Reshaping a nanobody against an acyl carrier protein

The starting design was a 121-residue nanobody lying across a largely helical face of its target, an acyl carrier protein from Hyphomicrobiales. All structures and outcomes here were computed, and none was measured in an assay.

Target sequence: MNVREAVEDAMRQVFPSFTGPVPNELSAADVPGWDSFAHVRLMFEIESRLGCEIDVTQTYEFQDVGELMTHLAGLKHG

Starting nanobody: QVQLVESGGGLVQAGGSLRLSCAASGFTSSILRVAWYRQAPGKEREWVAAITFLEDTLRYADSVKGRFTISRDNAKNTVYLQMNSLKPEDTAVYYCNVAVMISERVVERYWGQGTQVTVSA

Residues are numbered sequentially along each chain, without an antibody scheme. All three binding loops, CDR1 to CDR3, reached the target. The binder's Leu32, Leu54, Ala99 and Met101 covered a hydrophobic patch formed by target Phe37, Val40 and Phe44, while several binder arginines paired with the target's Glu45, Glu47 and Glu53. The framework also took part, with Trp47 against target Ser48 and Gly51. Each mutant was built on the best design so far, called the working design.

The first mutant changed arginine 109 to tryptophan in CDR3. With this swap in place, predicted binding was far worse. Arg109 had formed salt bridges with target Glu47 and Glu53, and the mutant could not be placed reliably on the target. Either the lost charge or the rigid bulk of the ring could have been responsible, and this swap alone could not separate them.

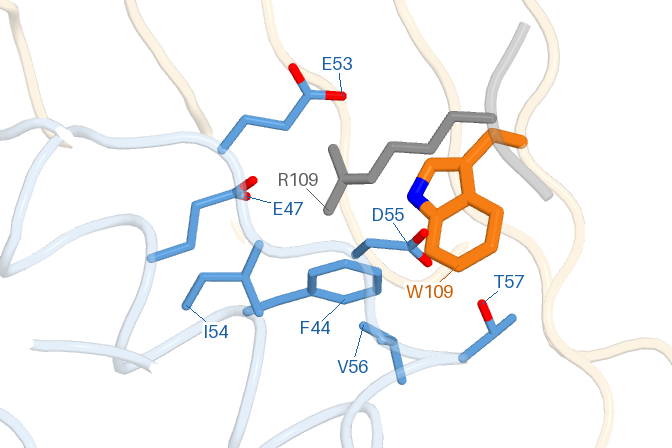
Arginine 109 to tryptophan, with the old side chain in gray, the new one in orange, and target residues including Glu47 and Glu53 in blue. Throughout, dashed lines are the polar contacts of just the one model drawn; the discussion ignores those that don't recur across predictions.

Changing valine 106 to isoleucine in CDR3 left the predicted association about where it was. Valine had only grazed target Thr57, whereas isoleucine, one carbon larger, rested against it, and binder Met101 picked up target Val40. The extra packing apparently added little, and valine stayed.

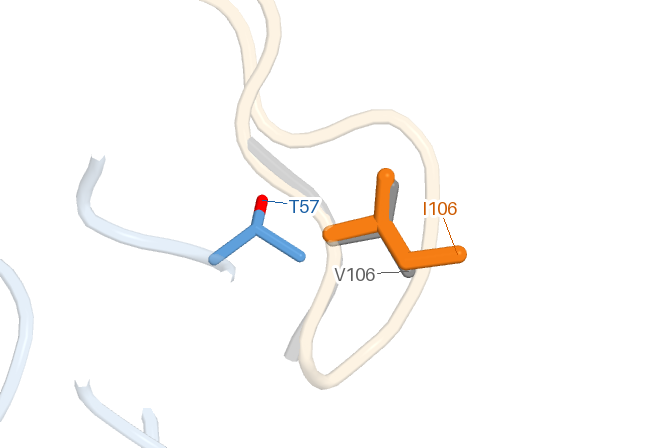
Valine 106 to isoleucine beside target Thr57.

A binder bearing both methionine 101 to tryptophan and valine 107 to asparagine was predicted to engage the target far less tightly. Met101 had touched target Phe37, while Val107 had lain against target Val56 and made a backbone hydrogen bond to Thr57. No dependable pose emerged, and the pair was dropped. A polar amide may be a poor neighbor for Val56, but the two swaps were not separated here.

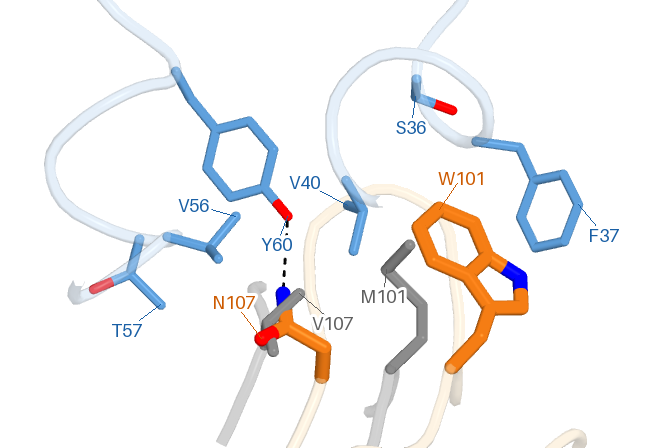
Methionine 101 to tryptophan and valine 107 to asparagine, with target Phe37, Val40, Val56 and Thr57.

Taken alone, arginine 105 to serine gave a mutant expected to bind far less tightly. Arg105, in CDR3, had lain against target Tyr60, and without it the binder found no convincing placement. Arginine offers an aromatic ring a long chain and a flat end to rest on, and serine was probably too short to do the same. The starting design remained the working design.

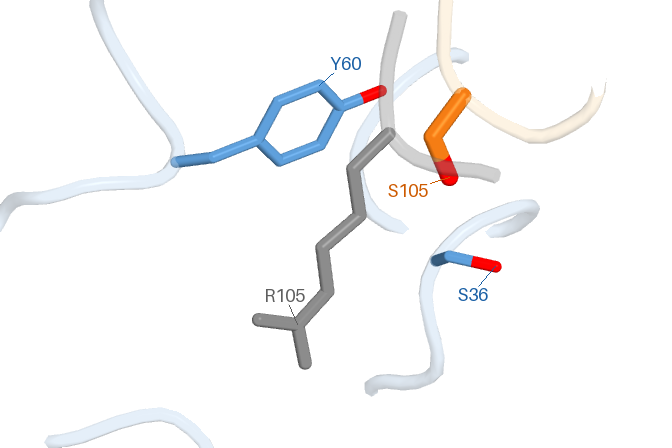
Arginine 105 to serine near target Ser36 and Tyr60.

With leucine 54 changed to phenylalanine in CDR2, predicted binding was far better. Leucine had touched target Phe37, whereas the new ring lay against target Arg41 and Phe44. A broad aromatic face can pack with both another ring and an arginine, which plausibly explains the gain. Elsewhere, binder Trp47 gained a backbone hydrogen bond with target Gly51, and binder Glu104 a hydrogen bond to target Ser36. This mutant became the working design.

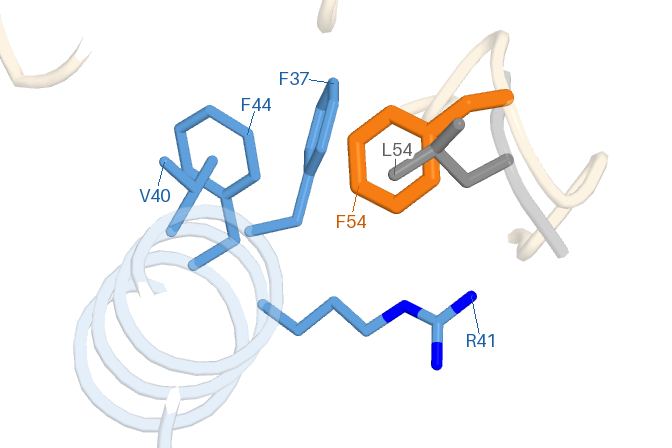
Leucine 54 to phenylalanine among target Phe37, Val40, Arg41 and Phe44.

The next mutant combined glutamate 55 to aspartate with methionine 101 to tryptophan, which strengthened the predicted association. The shorter Asp55 lost the salt bridge to target Arg41 in this model, while Trp101 kept methionine's contact with target Phe37 and also reached Val40. Binder Arg105 added a hydrogen bond to the backbone of target Tyr60. Wider coverage of the hydrophobic patch is an appealing explanation, though the credit belongs to the pair, and both swaps were kept. Since tryptophan fitted here, Asn107 became the likelier culprit in the earlier double mutant.

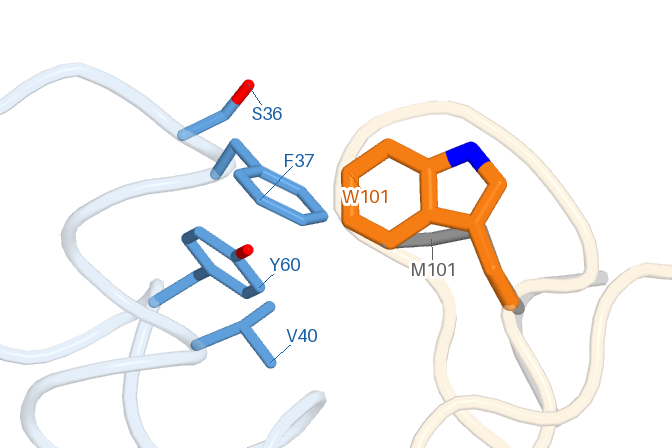
Methionine 101 to tryptophan with target Ser36, Phe37, Val40 and Tyr60.

The binder carrying phenylalanine 54 to serine and arginine 59 to leucine was modelled as holding the target far less tightly, and was discarded. Phe54 had by now spanned target Phe37, Arg41 and Phe44, and Arg59 had paired with target Glu45 while leaning on Ser48. Removing a ring and a salt bridge together probably cost CDR2 much of its grip, but there was no trustworthy pose to inspect.

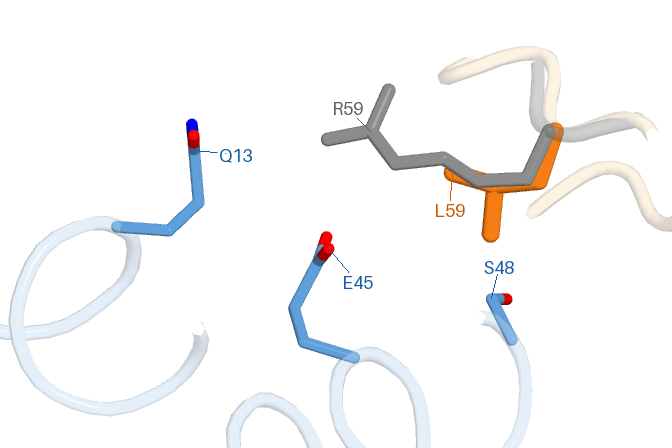
Arginine 59 to leucine, overlaid on the earlier design's pose, with target Gln13, Glu45 and Ser48.

On its own, arginine 109 to valine was expected to bind about as tightly as the working design. Valine gave up a salt bridge to target Glu47 and a hydrogen bond to the backbone of Ile54, and only brushed Glu53. The charge therefore looked dispensable, at least in this design, suggesting that tryptophan's earlier trouble came from its size or shape. Arg109 was retained.

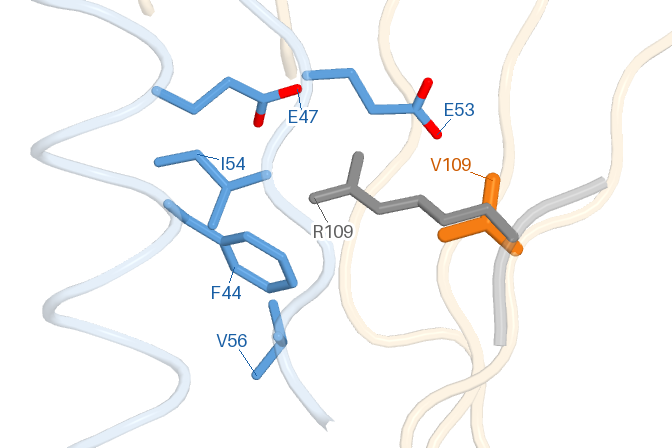
Arginine 109 to valine near target Glu47, Glu53 and Ile54.

With alanine 99 to phenylalanine and arginine 105 to leucine both in place, predicted binding was worse. Ala99 had touched only target Phe44, and the ring added Val40 and Val56. Leu105 met target Ser36 and Tyr60 but could not keep arginine's hydrogen bond to the Tyr60 backbone. Binder Arg33 and Tyr37 lost hydrogen bonds too. The added hydrophobic contact apparently did not pay for the disturbance, though neither swap could be blamed alone, and neither was kept.

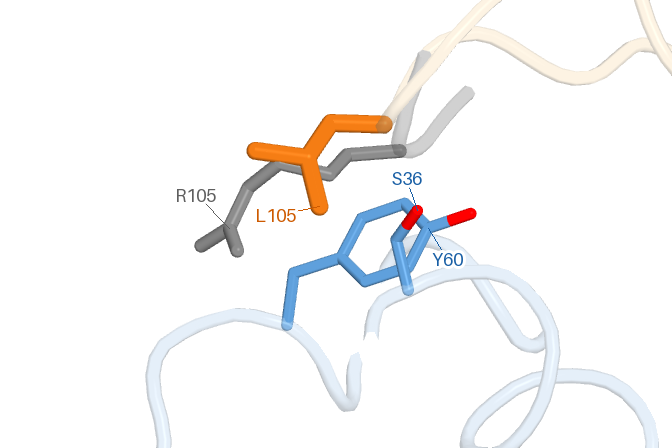
Arginine 105 to leucine beside target Ser36 and Tyr60.

Together, threonine 57 to tyrosine and arginine 59 to asparagine in CDR2 greatly weakened the computed association. Binder Thr57 had hardly reached target Glu45, and the tyrosine settled against target Arg49. Asn59 hydrogen-bonded to the backbone of target Ser48, but the salt bridge to Glu45 was gone. The pair was rejected. Both mutants lacking Arg59 had fared badly, hinting that it mattered, although each carried a second swap.

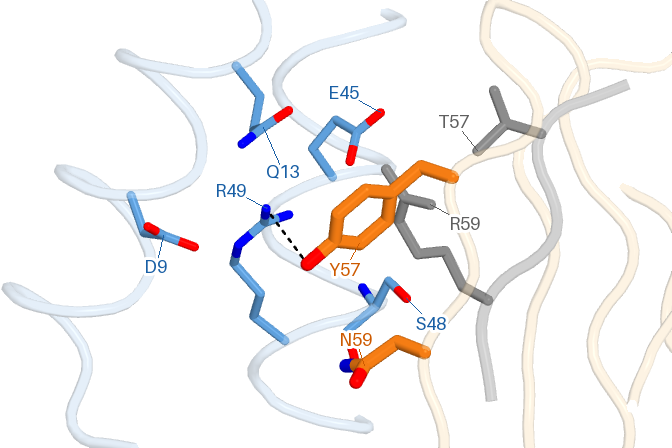
Threonine 57 to tyrosine and arginine 59 to asparagine, with target Glu45, Ser48 and Arg49.

The binder bearing glutamate 104 to aspartate in CDR3 was predicted to engage the target about as tightly as before. Both acids hydrogen-bonded to target Ser36, so the shorter one seemingly had enough reach. Binder Arg105 lost its hydrogen bond to target Tyr60 at no evident cost. The working design kept Glu104.

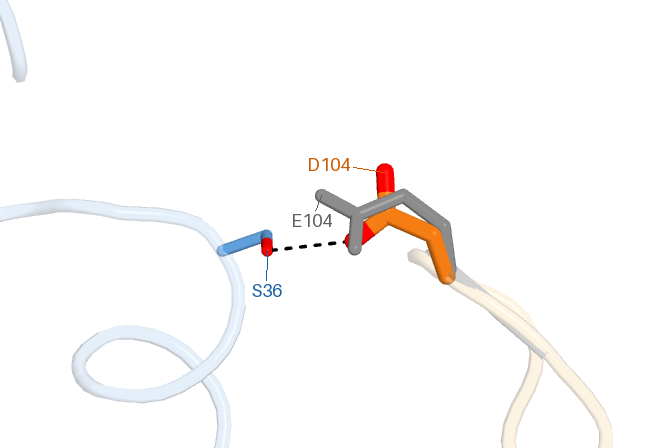
Glutamate 104 to aspartate next to target Ser36.

Taken as a pair, threonine 52 to glutamate and phenylalanine 54 to leucine gave a mutant expected to bind far less tightly. Thr52 had skimmed target Phe44, whereas Glu52 put a negative charge near target Glu45. Leu54 held on to target Phe37 but lost Arg41 and Phe44. Charge repulsion and the reversal of an earlier gain could both have contributed, and neither swap went forward.

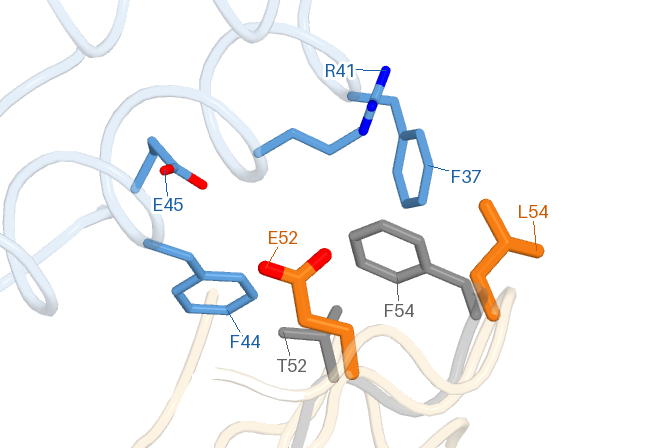
Threonine 52 to glutamate and phenylalanine 54 to leucine, with target Phe37, Arg41, Phe44 and Glu45.

With the binder's threonine 57 changed to serine, predicted binding was about the same. Threonine had been only marginally in touch with target Glu45, and serine made no consistent contact. The missing methyl group seemed to matter little, and threonine stayed.

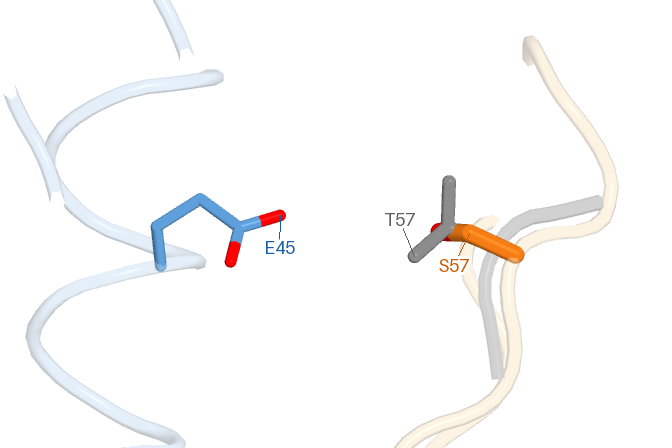
Threonine 57 to serine near target Glu45.

Relative to the working design, arginine 33 to tyrosine in CDR1 strengthened the predicted association. Arg33 had looked well connected, with a salt bridge to target Glu47, hydrogen bonds to Ser48 and the Phe44 backbone, and packing against Phe44. Tyrosine gave up the polar links and covered target Val40 and Phe44. Its neighbors rearranged, with binder Ala50 and Thr52 meeting Phe44 as Leu32, Phe54 and Ala99 left it. Burying a charge means stripping away its water, a cost that polar bonds do not always repay, so a ring may have suited this greasy spot better. Tyr33 joined the working design.

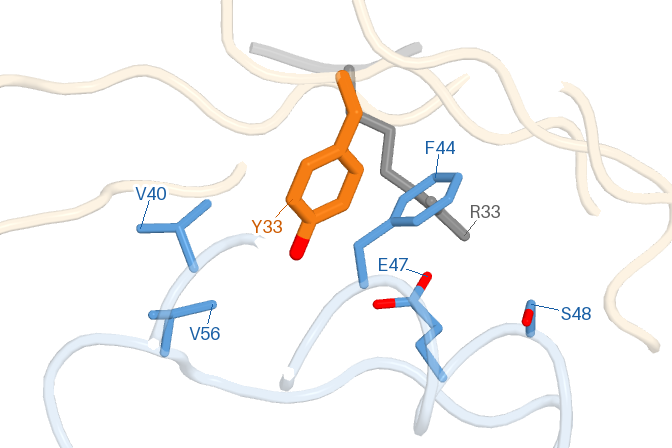
Arginine 33 to tyrosine among target Val40, Phe44, Glu47 and Ser48.

The binder with arginine 105 changed to phenylalanine was modelled as engaging about as tightly as the working design. Phe105 lay against target Ser36 and Tyr60 without arginine's hydrogen bond. Set beside the serine result, this suggested that the position needed enough surface to cover Tyr60 more than it needed a charge. Arg105 remained.

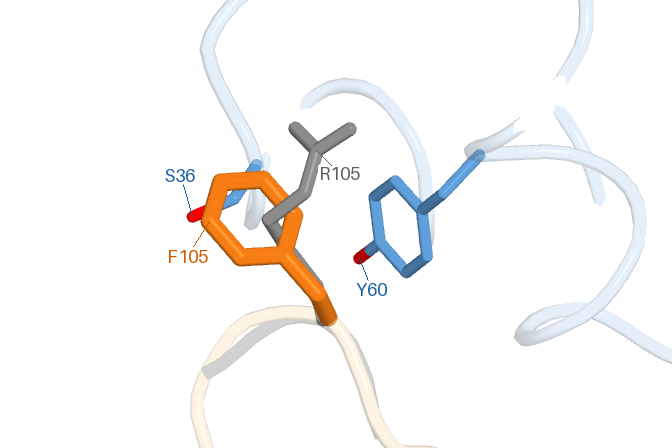
Arginine 105 to phenylalanine with target Ser36 and Tyr60.

By itself, tyrosine 33 to leucine gave a mutant expected to bind less tightly. Leucine still touched target Phe44 but no longer reached Val40, and binder Trp111 lost a hydrogen bond to target Glu53. Being hydrophobic was apparently not enough without the reach of the ring, so Tyr33 was kept.

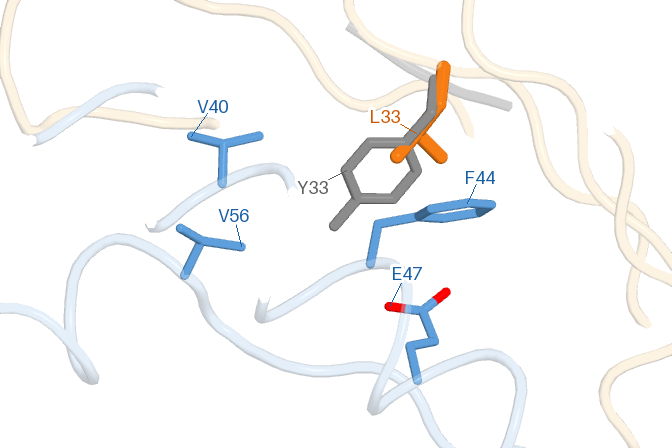
Tyrosine 33 to leucine near target Val40 and Phe44.

With threonine 52 changed to arginine in CDR2, predicted binding was far worse. Arg52 kept threonine's contact with target Phe44 and even formed a salt bridge with Glu45, so its own contacts did not explain the result. Nearby, however, binder Leu32 and Tyr33 both came off target Val40, and binder Ala50 left Phe44. The long side chain may have crowded its neighbors out of position, and the swap was dropped.

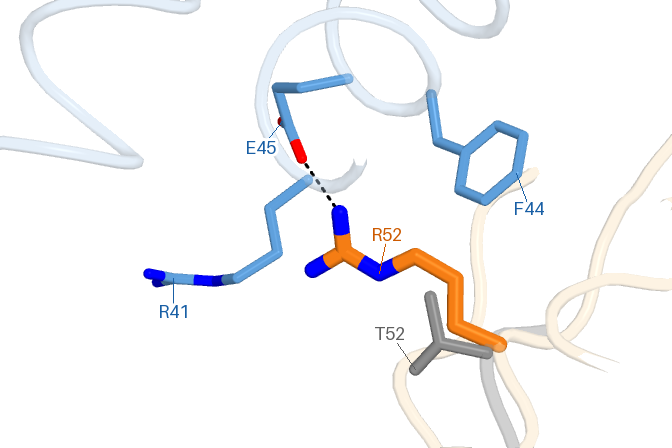
Threonine 52 to arginine with target Arg41, Phe44 and Glu45.

The best design overall carried arginine 33 to tyrosine, leucine 54 to phenylalanine, glutamate 55 to aspartate and methionine 101 to tryptophan. It was predicted to bind far better than the start, with a confidently modelled interface in which Asp55 did form a salt bridge with target Arg41.

Final nanobody: QVQLVESGGGLVQAGGSLRLSCAASGFTSSILYVAWYRQAPGKEREWVAAITFFDDTLRYADSVKGRFTISRDNAKNTVYLQMNSLKPEDTAVYYCNVAVWISERVVERYWGQGTQVTVSA

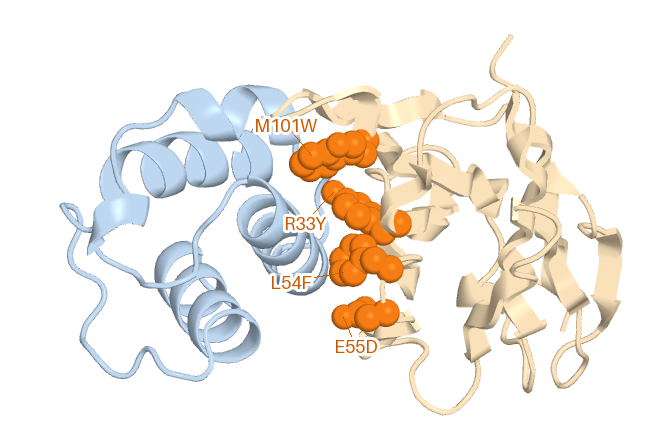
The whole final complex, with the target in pale blue, the binder in pale orange, and side chains that differ from the start as orange spheres.

For this target, the predictions favored aromatic coverage of Phe37, Val40, Phe44 and the adjoining Arg41. The binder supplied it through Tyr33 and Phe54, each supported by a single swap, and Trp101, which arrived with Asp55. They also favored a large side chain at binder position 105, arginine or phenylalanine, against target Tyr60. On the weaker evidence of paired swaps, Arg59 was worth keeping opposite target Glu45, and Val107 against target Val56. Conservative swaps at binder positions 57, 104 and 106 made little difference.

The predictions disfavored leucine at binder positions 33 and 54, serine at 105 and tryptophan at 109. At position 52 they preferred the small, neutral threonine to a long, charged side chain, even one that offered a new salt bridge.